# Reshaping a helical minibinder against a tapeworm protein

The starting design is a 72-residue minibinder that lays two helices against a mostly helical surface. Its target is an ERAP1_C domain-containing protein from Taenia asiatica, possibly just one domain of it.

Target: MNPDAINFYRVHYDPPMMKVIVEAIGRGTVPERDRISLLDDQFALARAGFQRLDRVLQFCRAFVGETRYSVWSVLSDGLAQVRTLLEEASYPVGDQVVFPEPSKEICGLNRLYIELALPVYEKIGFEPTSADSNNDRLLRPIIISILGRIGHGDVISKAQTAFERHYAAMT

Starting design: NPIKKLFKMAEELIKHYEKLIKKDEKNADDDDDDDDDDDRRVRRRRRAYDFLIIIIYLALKSALRQEKEKKQ

Computed backbone of the complex, before any changes:
Amino acid sequence: MNPDAINFYRVHYDPPMMKVIVEAIGRGTVPERDRISLLDDQFALARAGFQRLDRVLQFCRAFVGETRYSVWSVLSDGLAQVRTLLEEASYPVGDQVVFPEPSKEICGLNRLYIELALPVYEKIGFEPTSADSNNDRLLRPIIISILGRIGHGDVISKAQTAFERHYAAMT
Amino acid sequence: NPIKKLFKMAEELIKHYEKLIKKDEKNADDDDDDDDDDDRRVRRRRRAYDFLIIIIYLALKSALRQEKEKKQ
Repeated sequence: MNPDAINFYRVHYDPPMMKVIVEAIGRGTVPERDRISLLDDQFALARAGFQRLDRVLQFCRAFVGETRYSVWSVLSDGLAQVRTLLEEASYPVGDQVVFPEPSKEICGLNRLYIELALPVYEKIGFEPTSADSNNDRLLRPIIISILGRIGHGDVISKAQTAFERHYAAMT
Repeated sequence: NPIKKLFKMAEELIKHYEKLIKKDEKNADDDDDDDDDDDRRVRRRRRAYDFLIIIIYLALKSALRQEKEKKQ
């Protein structure tokens, strides 16, 4: 009927179980290692076709307030893979559109990116500071990459300024 | 023509930082002391380079969008 252990894990994560897990993440009672594993599982199930992409994206909303770079690394990689899938579905190979308008699905993903990343960006900022923890130093590039990819104005403006500053310092 | 100049500037900046990284890695390899400070310095330079690549990409993409909008 169903293949292997992946189908067993999918049955184990039915909607009532997922609600309990999501609520626990929001309370801050789920250890970092388990948050990583939960994200890995959801993205793996989506890649295998055993989980709907919209449900995985809805699950990701539980990570509003996430501040650990190790969890963010998994989250950002998984969302980037989803973005690639959505872009391929919208603009198959051979399309001649140079700067395509975002699909409805990509717009939704962009809103999720903002919901998750903007609060972190507002806390750590664009420029490294002497108050940064090691976590902040590792997290900043992840957050800036996400917000920059979607065209967040403050990130773009500061990137332009930083580029000019680095070039001037080199010459 | 302004966009072509901007891409050349980006290429120069990338090559500059790649030389700095190569120099840092060579100095760490030549040091007989397995010093945690040397390892941390190399990793810090690598992170700075990765971050610079992001900065350059965002600046170039923004400039291309602005040029296209002005021509319309």

Residue numbers up to 72 refer to the binder here, and higher ones to the target. The binder's first helix covers the target's Phe163, His166, Tyr167 and Met170. Its second runs from Leu138 past Ile144 and Ala159 to the loop residue Phe99.

All structures and shifts in binding are computed, and none has been checked by experiment. Each round modifies the best design so far, called the reference.

## Round 1: E12V, L13F, Q66R

Problem: How do valine, phenylalanine and arginine fare together?

Solution: Computed binding goes down, and no reliable pose emerges. In the reference, Glu12 hydrogen-bonds to Tyr167, Leu13 nestles among Phe163, His166, Tyr167 and Met170, and Gln66 grazes Gln160. Valine cannot make that bond, and phenylalanine may crowd the patch.

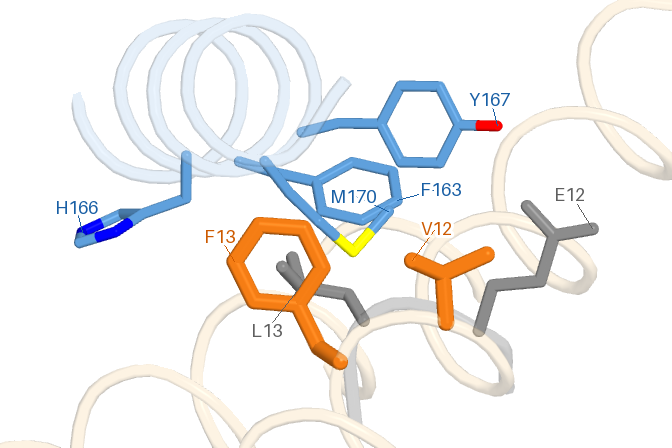
L13F and E12V overlaid on the reference pose near Phe163 and Tyr167, with old side chains gray, new ones orange and target residues blue. The close-ups each come from a single predicted structure, whose polar contacts are dashed; the discussion ignores those that don't recur across predictions.

## Round 2: M9Y, E12Y

Problem: What do two tyrosines do on the first helix?

Solution: Computed binding goes down sharply. Met9 and Glu12 both meet Tyr167 in the reference. Two rings may be too bulky there, though the variant's placement is too uncertain to tell.

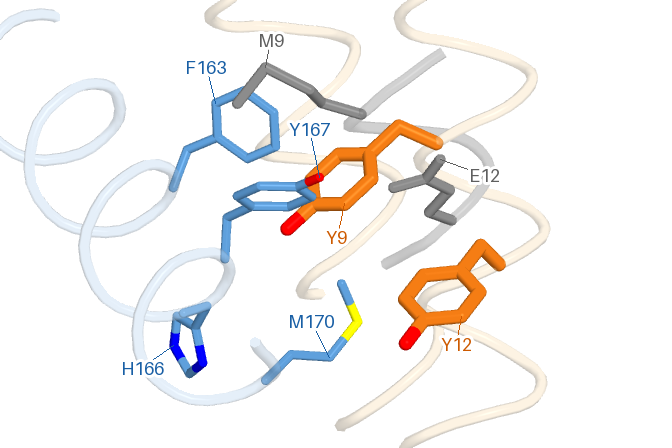
M9Y and E12Y overlaid on the reference pose near Tyr167.

## Round 3: Y17H, F51Y, L52Y

Problem: What comes of a histidine and two tyrosines?

Solution: Computed binding goes far down, with no dependable pose. Tyr17 originally hydrogen-bonds to His166, Leu52 rests against that histidine, and Phe51 covers Pro141 and Ile144. The new hydroxyls may be costly to bury.

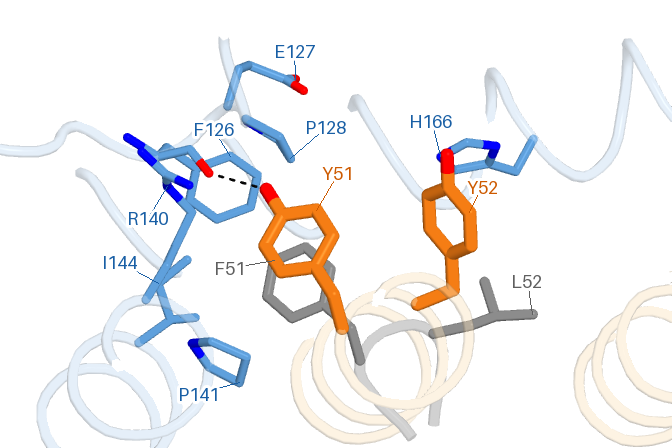
F51Y and L52Y with Pro141, Ile144 and His166.

## Round 4: E12D, L52Y

Problem: How does a shorter acid combine with a larger ring?

Solution: Computed binding goes down, and the pose is unresolved. Aspartate may fall short of Glu12's partner Tyr167, or tyrosine may overfill Leu52's space beside His166.

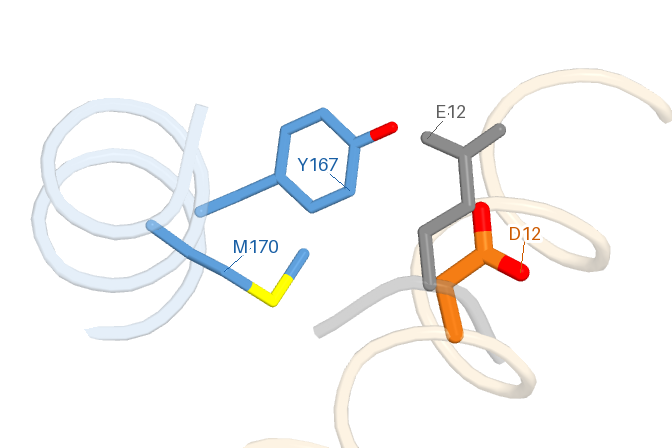
E12D near Tyr167 and Met170.

## Round 5: L13A, Y17L

Problem: What follows from shrinking both side chains?

Solution: Computed binding goes down steeply. No trustworthy pose remains, but alanine would leave much of Leu13's patch uncovered, and leucine cannot reproduce Tyr17's hydrogen bond to His166.

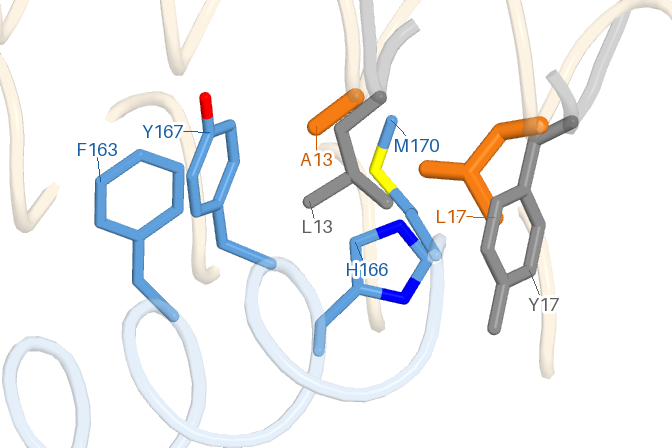
L13A and Y17L facing Phe163, His166, Tyr167 and Met170.

## Round 6: L52Q

Problem: Does glutamine suit position 52?

Solution: Computed binding goes down with this change alone, and the pose becomes uncertain. Since both tyrosine variants also lost ground, the spot beside His166 seems to prefer leucine's shape and nonpolar surface.

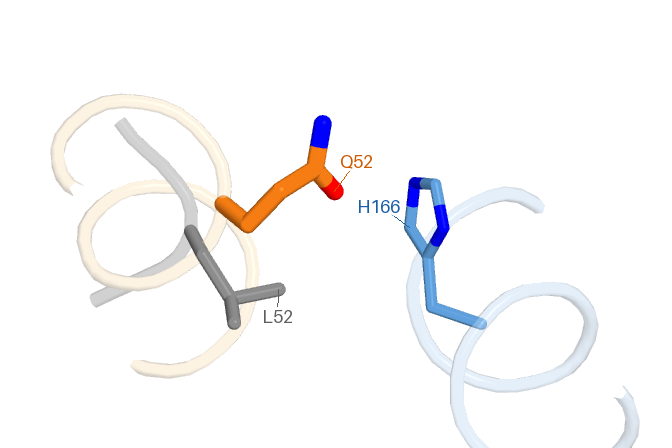
L52Q beside His166.

## Round 7: R47D

Problem: What does reversing this charge do?

Solution: Computed binding goes up. Arg47 leaned on Leu138, whereas Asp47 forms a salt bridge with the target's Arg137. Pairing opposite charges probably explains the gain, and R47D enters the reference.

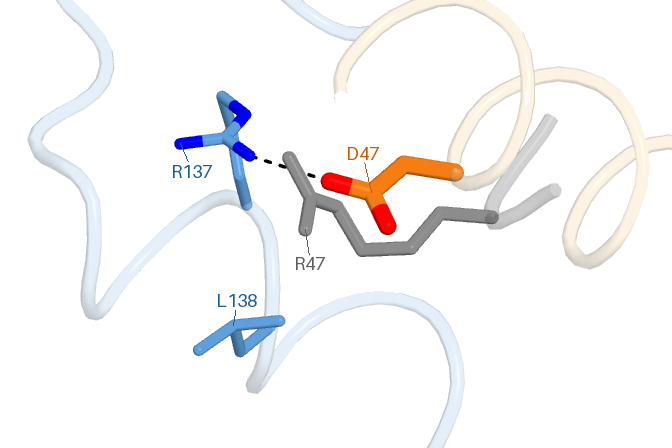
R47D with Arg137 and Leu138.

## Round 8: E12K, H16K, K61P

Problem: How are two lysines and a proline received?

Solution: Computed binding goes down heavily, leaving no credible pose. The changes disturb Glu12's bond to Tyr167, His16's packing against Met170 and Lys61's hydrogen bond to the Arg149 backbone. Proline may also distort the second helix.

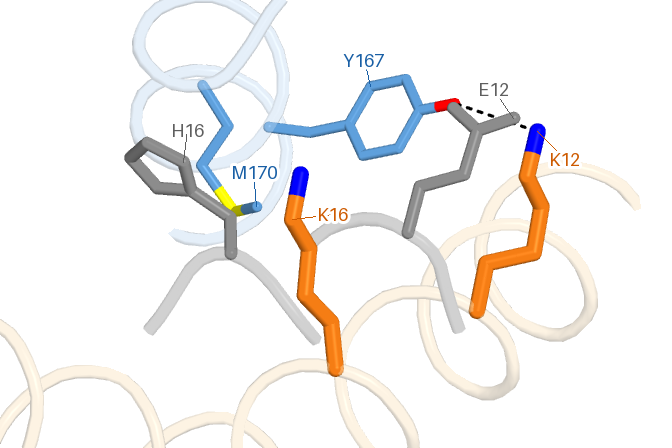
E12K and H16K near Tyr167 and Met170.

## Round 9: F51V

Problem: What happens when valine replaces this ring?

Solution: Computed binding goes down a long way. The reference's Phe51 touches Pro128, Arg140, Pro141 and Ile144, while Val51 keeps only Pro141. New contacts from Ile54 to Ser145 and Lys61 to Phe99 apparently cannot compensate. In this setting, valine seems to leave a gap.

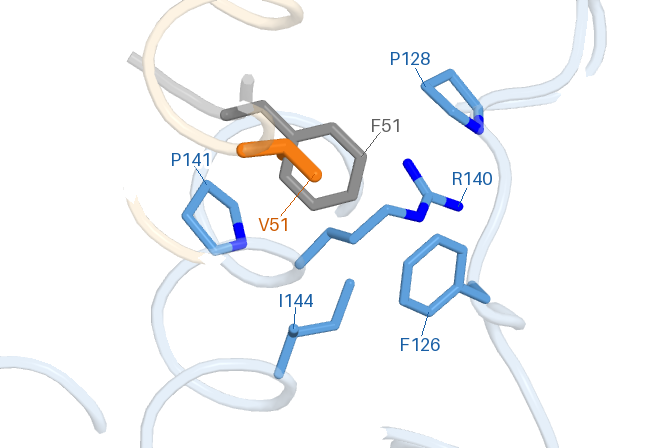
F51V among Pro128, Arg140, Pro141 and Ile144.

## Round 10: L13K, I55A, K61Y

Problem: What results from changing these positions across both helices?

Solution: Computed binding goes sharply down, without a settled pose. Lysine brings charge to Leu13's largely nonpolar patch, a plausible cause. However, Ile55's packing against Phe126, Ala159, Ala162 and Phe163 and Lys61's bond to Arg149 are also at stake.

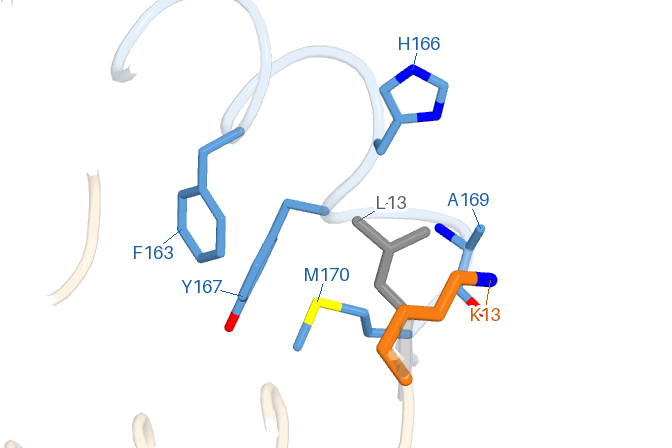
L13K near Phe163, His166, Tyr167 and Met170.

## Round 11: L13R, R43M, F51Y

Problem: Where do arginine, methionine and tyrosine take the design?

Solution: Computed binding goes far down, and the binder cannot be placed reliably. Arg43 had no stable target contact, so suspicion falls on the charge replacing Leu13 or the hydroxyl added to Phe51 near Ile144.

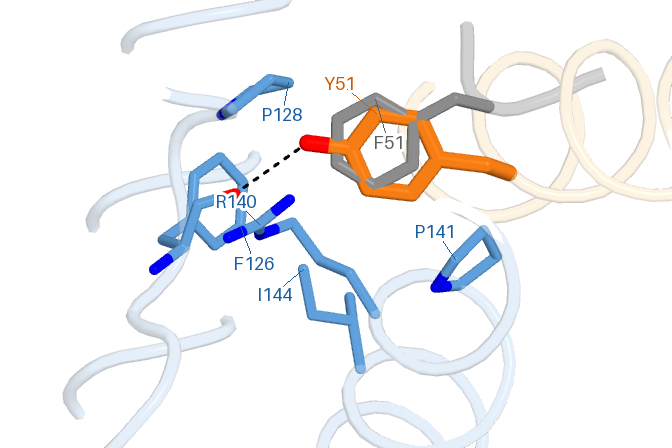
F51Y with Phe126, Pro128 and Ile144.

## Round 12: L6D, E12D, L52V

Problem: What is the effect of two aspartates and a valine?

Solution: Computed binding goes down steeply, with the pose in doubt. Aspartate replaces the greasy Leu6 next to Phe163, while the shorter residues at 12 and 52 may miss Tyr167 and His166.

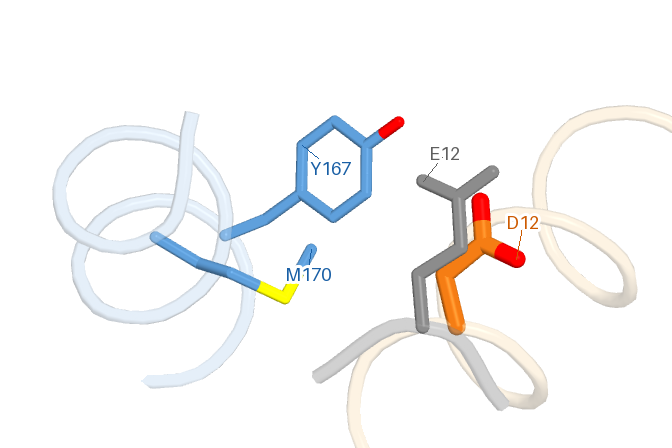
E12D beside Tyr167 and Met170.

## Round 13: D50K

Problem: How does an acid-to-base swap play out here?

Solution: Computed binding goes down dramatically, and no convincing pose is found. Asp50 has no lasting contact with the target, so the contacts do not explain this result.

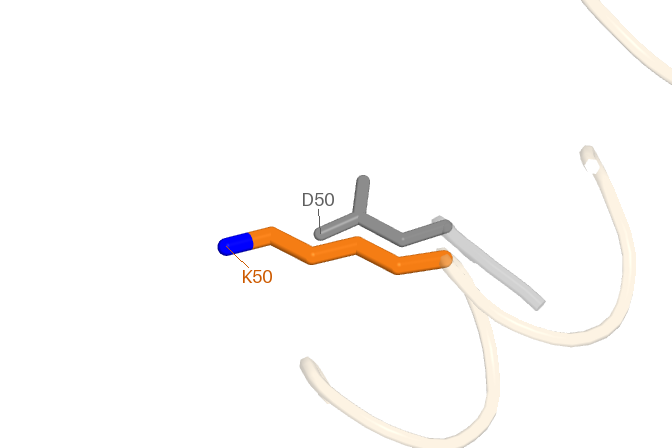
D50K, with no target residue close enough to draw.

## Round 14: K61R, S62E

Problem: What do arginine and glutamate do side by side?

Solution: Computed binding goes up. Arg61 keeps lysine's hydrogen bond to the Arg149 backbone, adds one to the Gly148 backbone and lies against Phe99. Glu62 trades serine's bond to Gln160 for packing against Ile156 and Gln160. Longer reach may help at either position, and both changes carry forward.

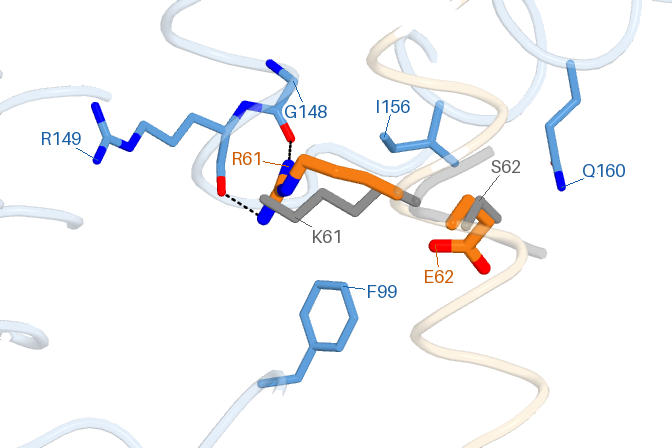
K61R and S62E with Phe99, Gly148, Arg149, Ile156 and Gln160.

## Round 15: L58I

Problem: Does moving a side-chain branch matter?

Solution: Computed binding holds about level. Isoleucine meets Gly148, Ile156 and Ala159 just as leucine does, suggesting either shape fits. Elsewhere, Leu6 gains contact with Phe163 and Glu62 loses Gln160. The reference keeps Leu58.

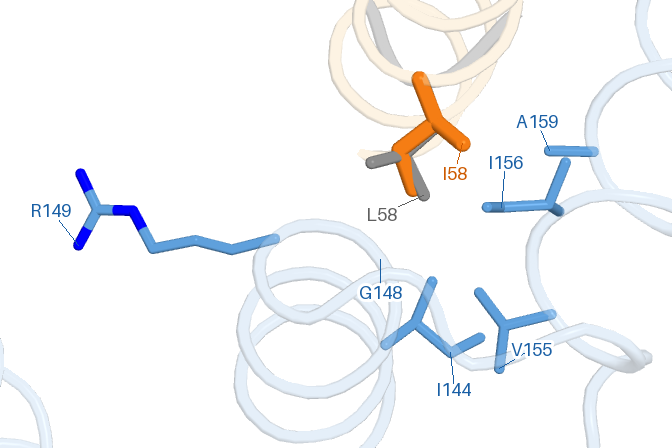
L58I against Gly148, Ile156 and Ala159.

## Round 16: D29A, F51V, I55A

Problem: How do three smaller side chains behave together?

Solution: Computed binding goes up, and all three join the reference. Val51 retains the ring's current partners, Phe126, Pro128, Arg140 and Ile144. Ala55 keeps Phe126 and Ala159 but gives up Ala162 and Phe163. Position 29 stays off the interface. Meanwhile, Ile54 gains Ile144, Glu62 loses Gln160, and Arg43 settles against Arg137 despite their like charges.

F51V alone was costly in round 9, so context matters. Shrinking 51 and 55 together may let the helix sit closer, but the reference has also changed since then, and no single change can claim the credit.

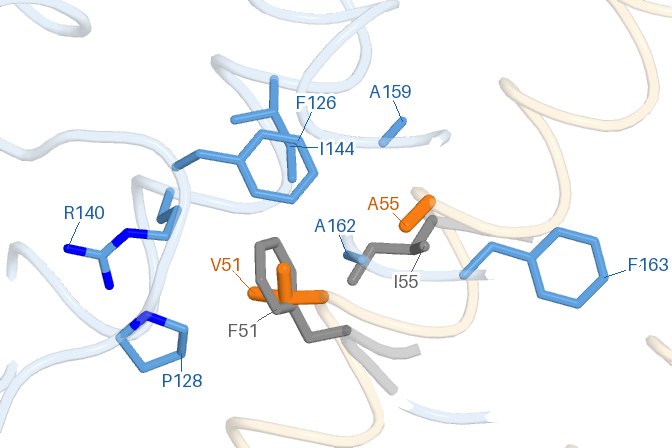
F51V and I55A with Phe126, Pro128, Ile144 and Ala159.

## Round 17: Y17Q, A59L, L64K

Problem: What do glutamine, leucine and lysine bring?

Solution: Computed binding stays roughly the same, so the reference stands. Gln17 only brushes His166, losing tyrosine's hydrogen bond. Leu59 adds Ala159 to alanine's partners Gln160 and Phe163, and Lys64 meets Phe99 as leucine did. Leu6 picks up Phe163, while Ala10, Ala55 and Leu58 lose Phe163, Phe126 and Ala159 respectively. Gains and losses may cancel.

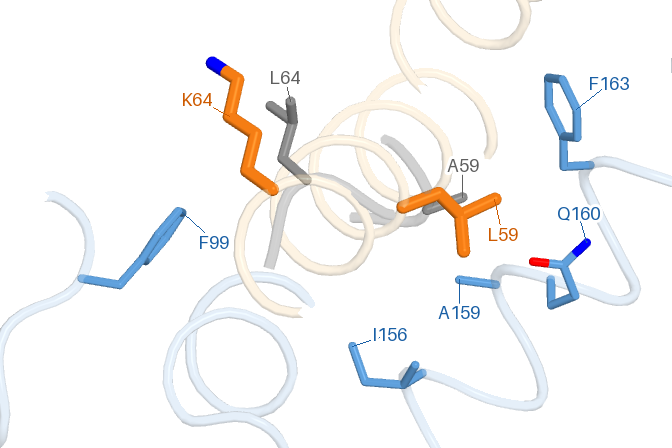
A59L and L64K with Phe99, Ala159, Gln160 and Phe163.

## The final design

The best design comes from round 16 and carries D29A, R47D, F51V, I55A, K61R and S62E. Its computed binding is far above the starting design's, and its modelled interface is confident.

Final sequence: NPIKKLFKMAEELIKHYEKLIKKDEKNAADDDDDDDDDDRRVRRRRDAYDVLIIAIYLALREALRQEKEKKQ

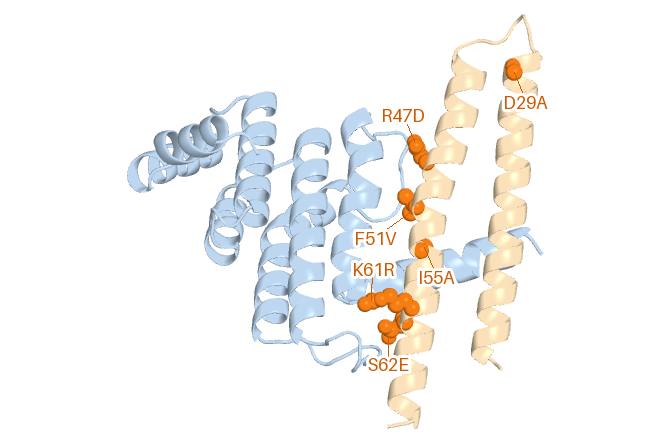
The final complex, with the target pale blue, the binder pale orange and changed side chains as orange spheres.

## What this target wants

Along the target's Phe163 to Met170 stretch, the predictions favor the original binder residues: Leu13 and Leu52 for nonpolar packing, flanked by Met9 and His16, and Glu12 for its bond to Tyr167. Every variant altering 12, 13 or 52 fared worse, though only Leu52 was changed alone. Tyr17's bond appears negotiable.

On the second helix, they favor an acid at 47 facing Arg137, nonpolar side chains at 51, 54, 55 and 58, and Arg61 with Glu62 near the Arg149 backbone and Ile156. Val51 is favored only alongside the other final changes, including Ala55, while 58 accepts leucine or isoleucine.

The predictions argue against charge at 13, polar or bulky groups at 52, trimming 51 in isolation, and lysine at 50, even though that position makes no persistent target contact.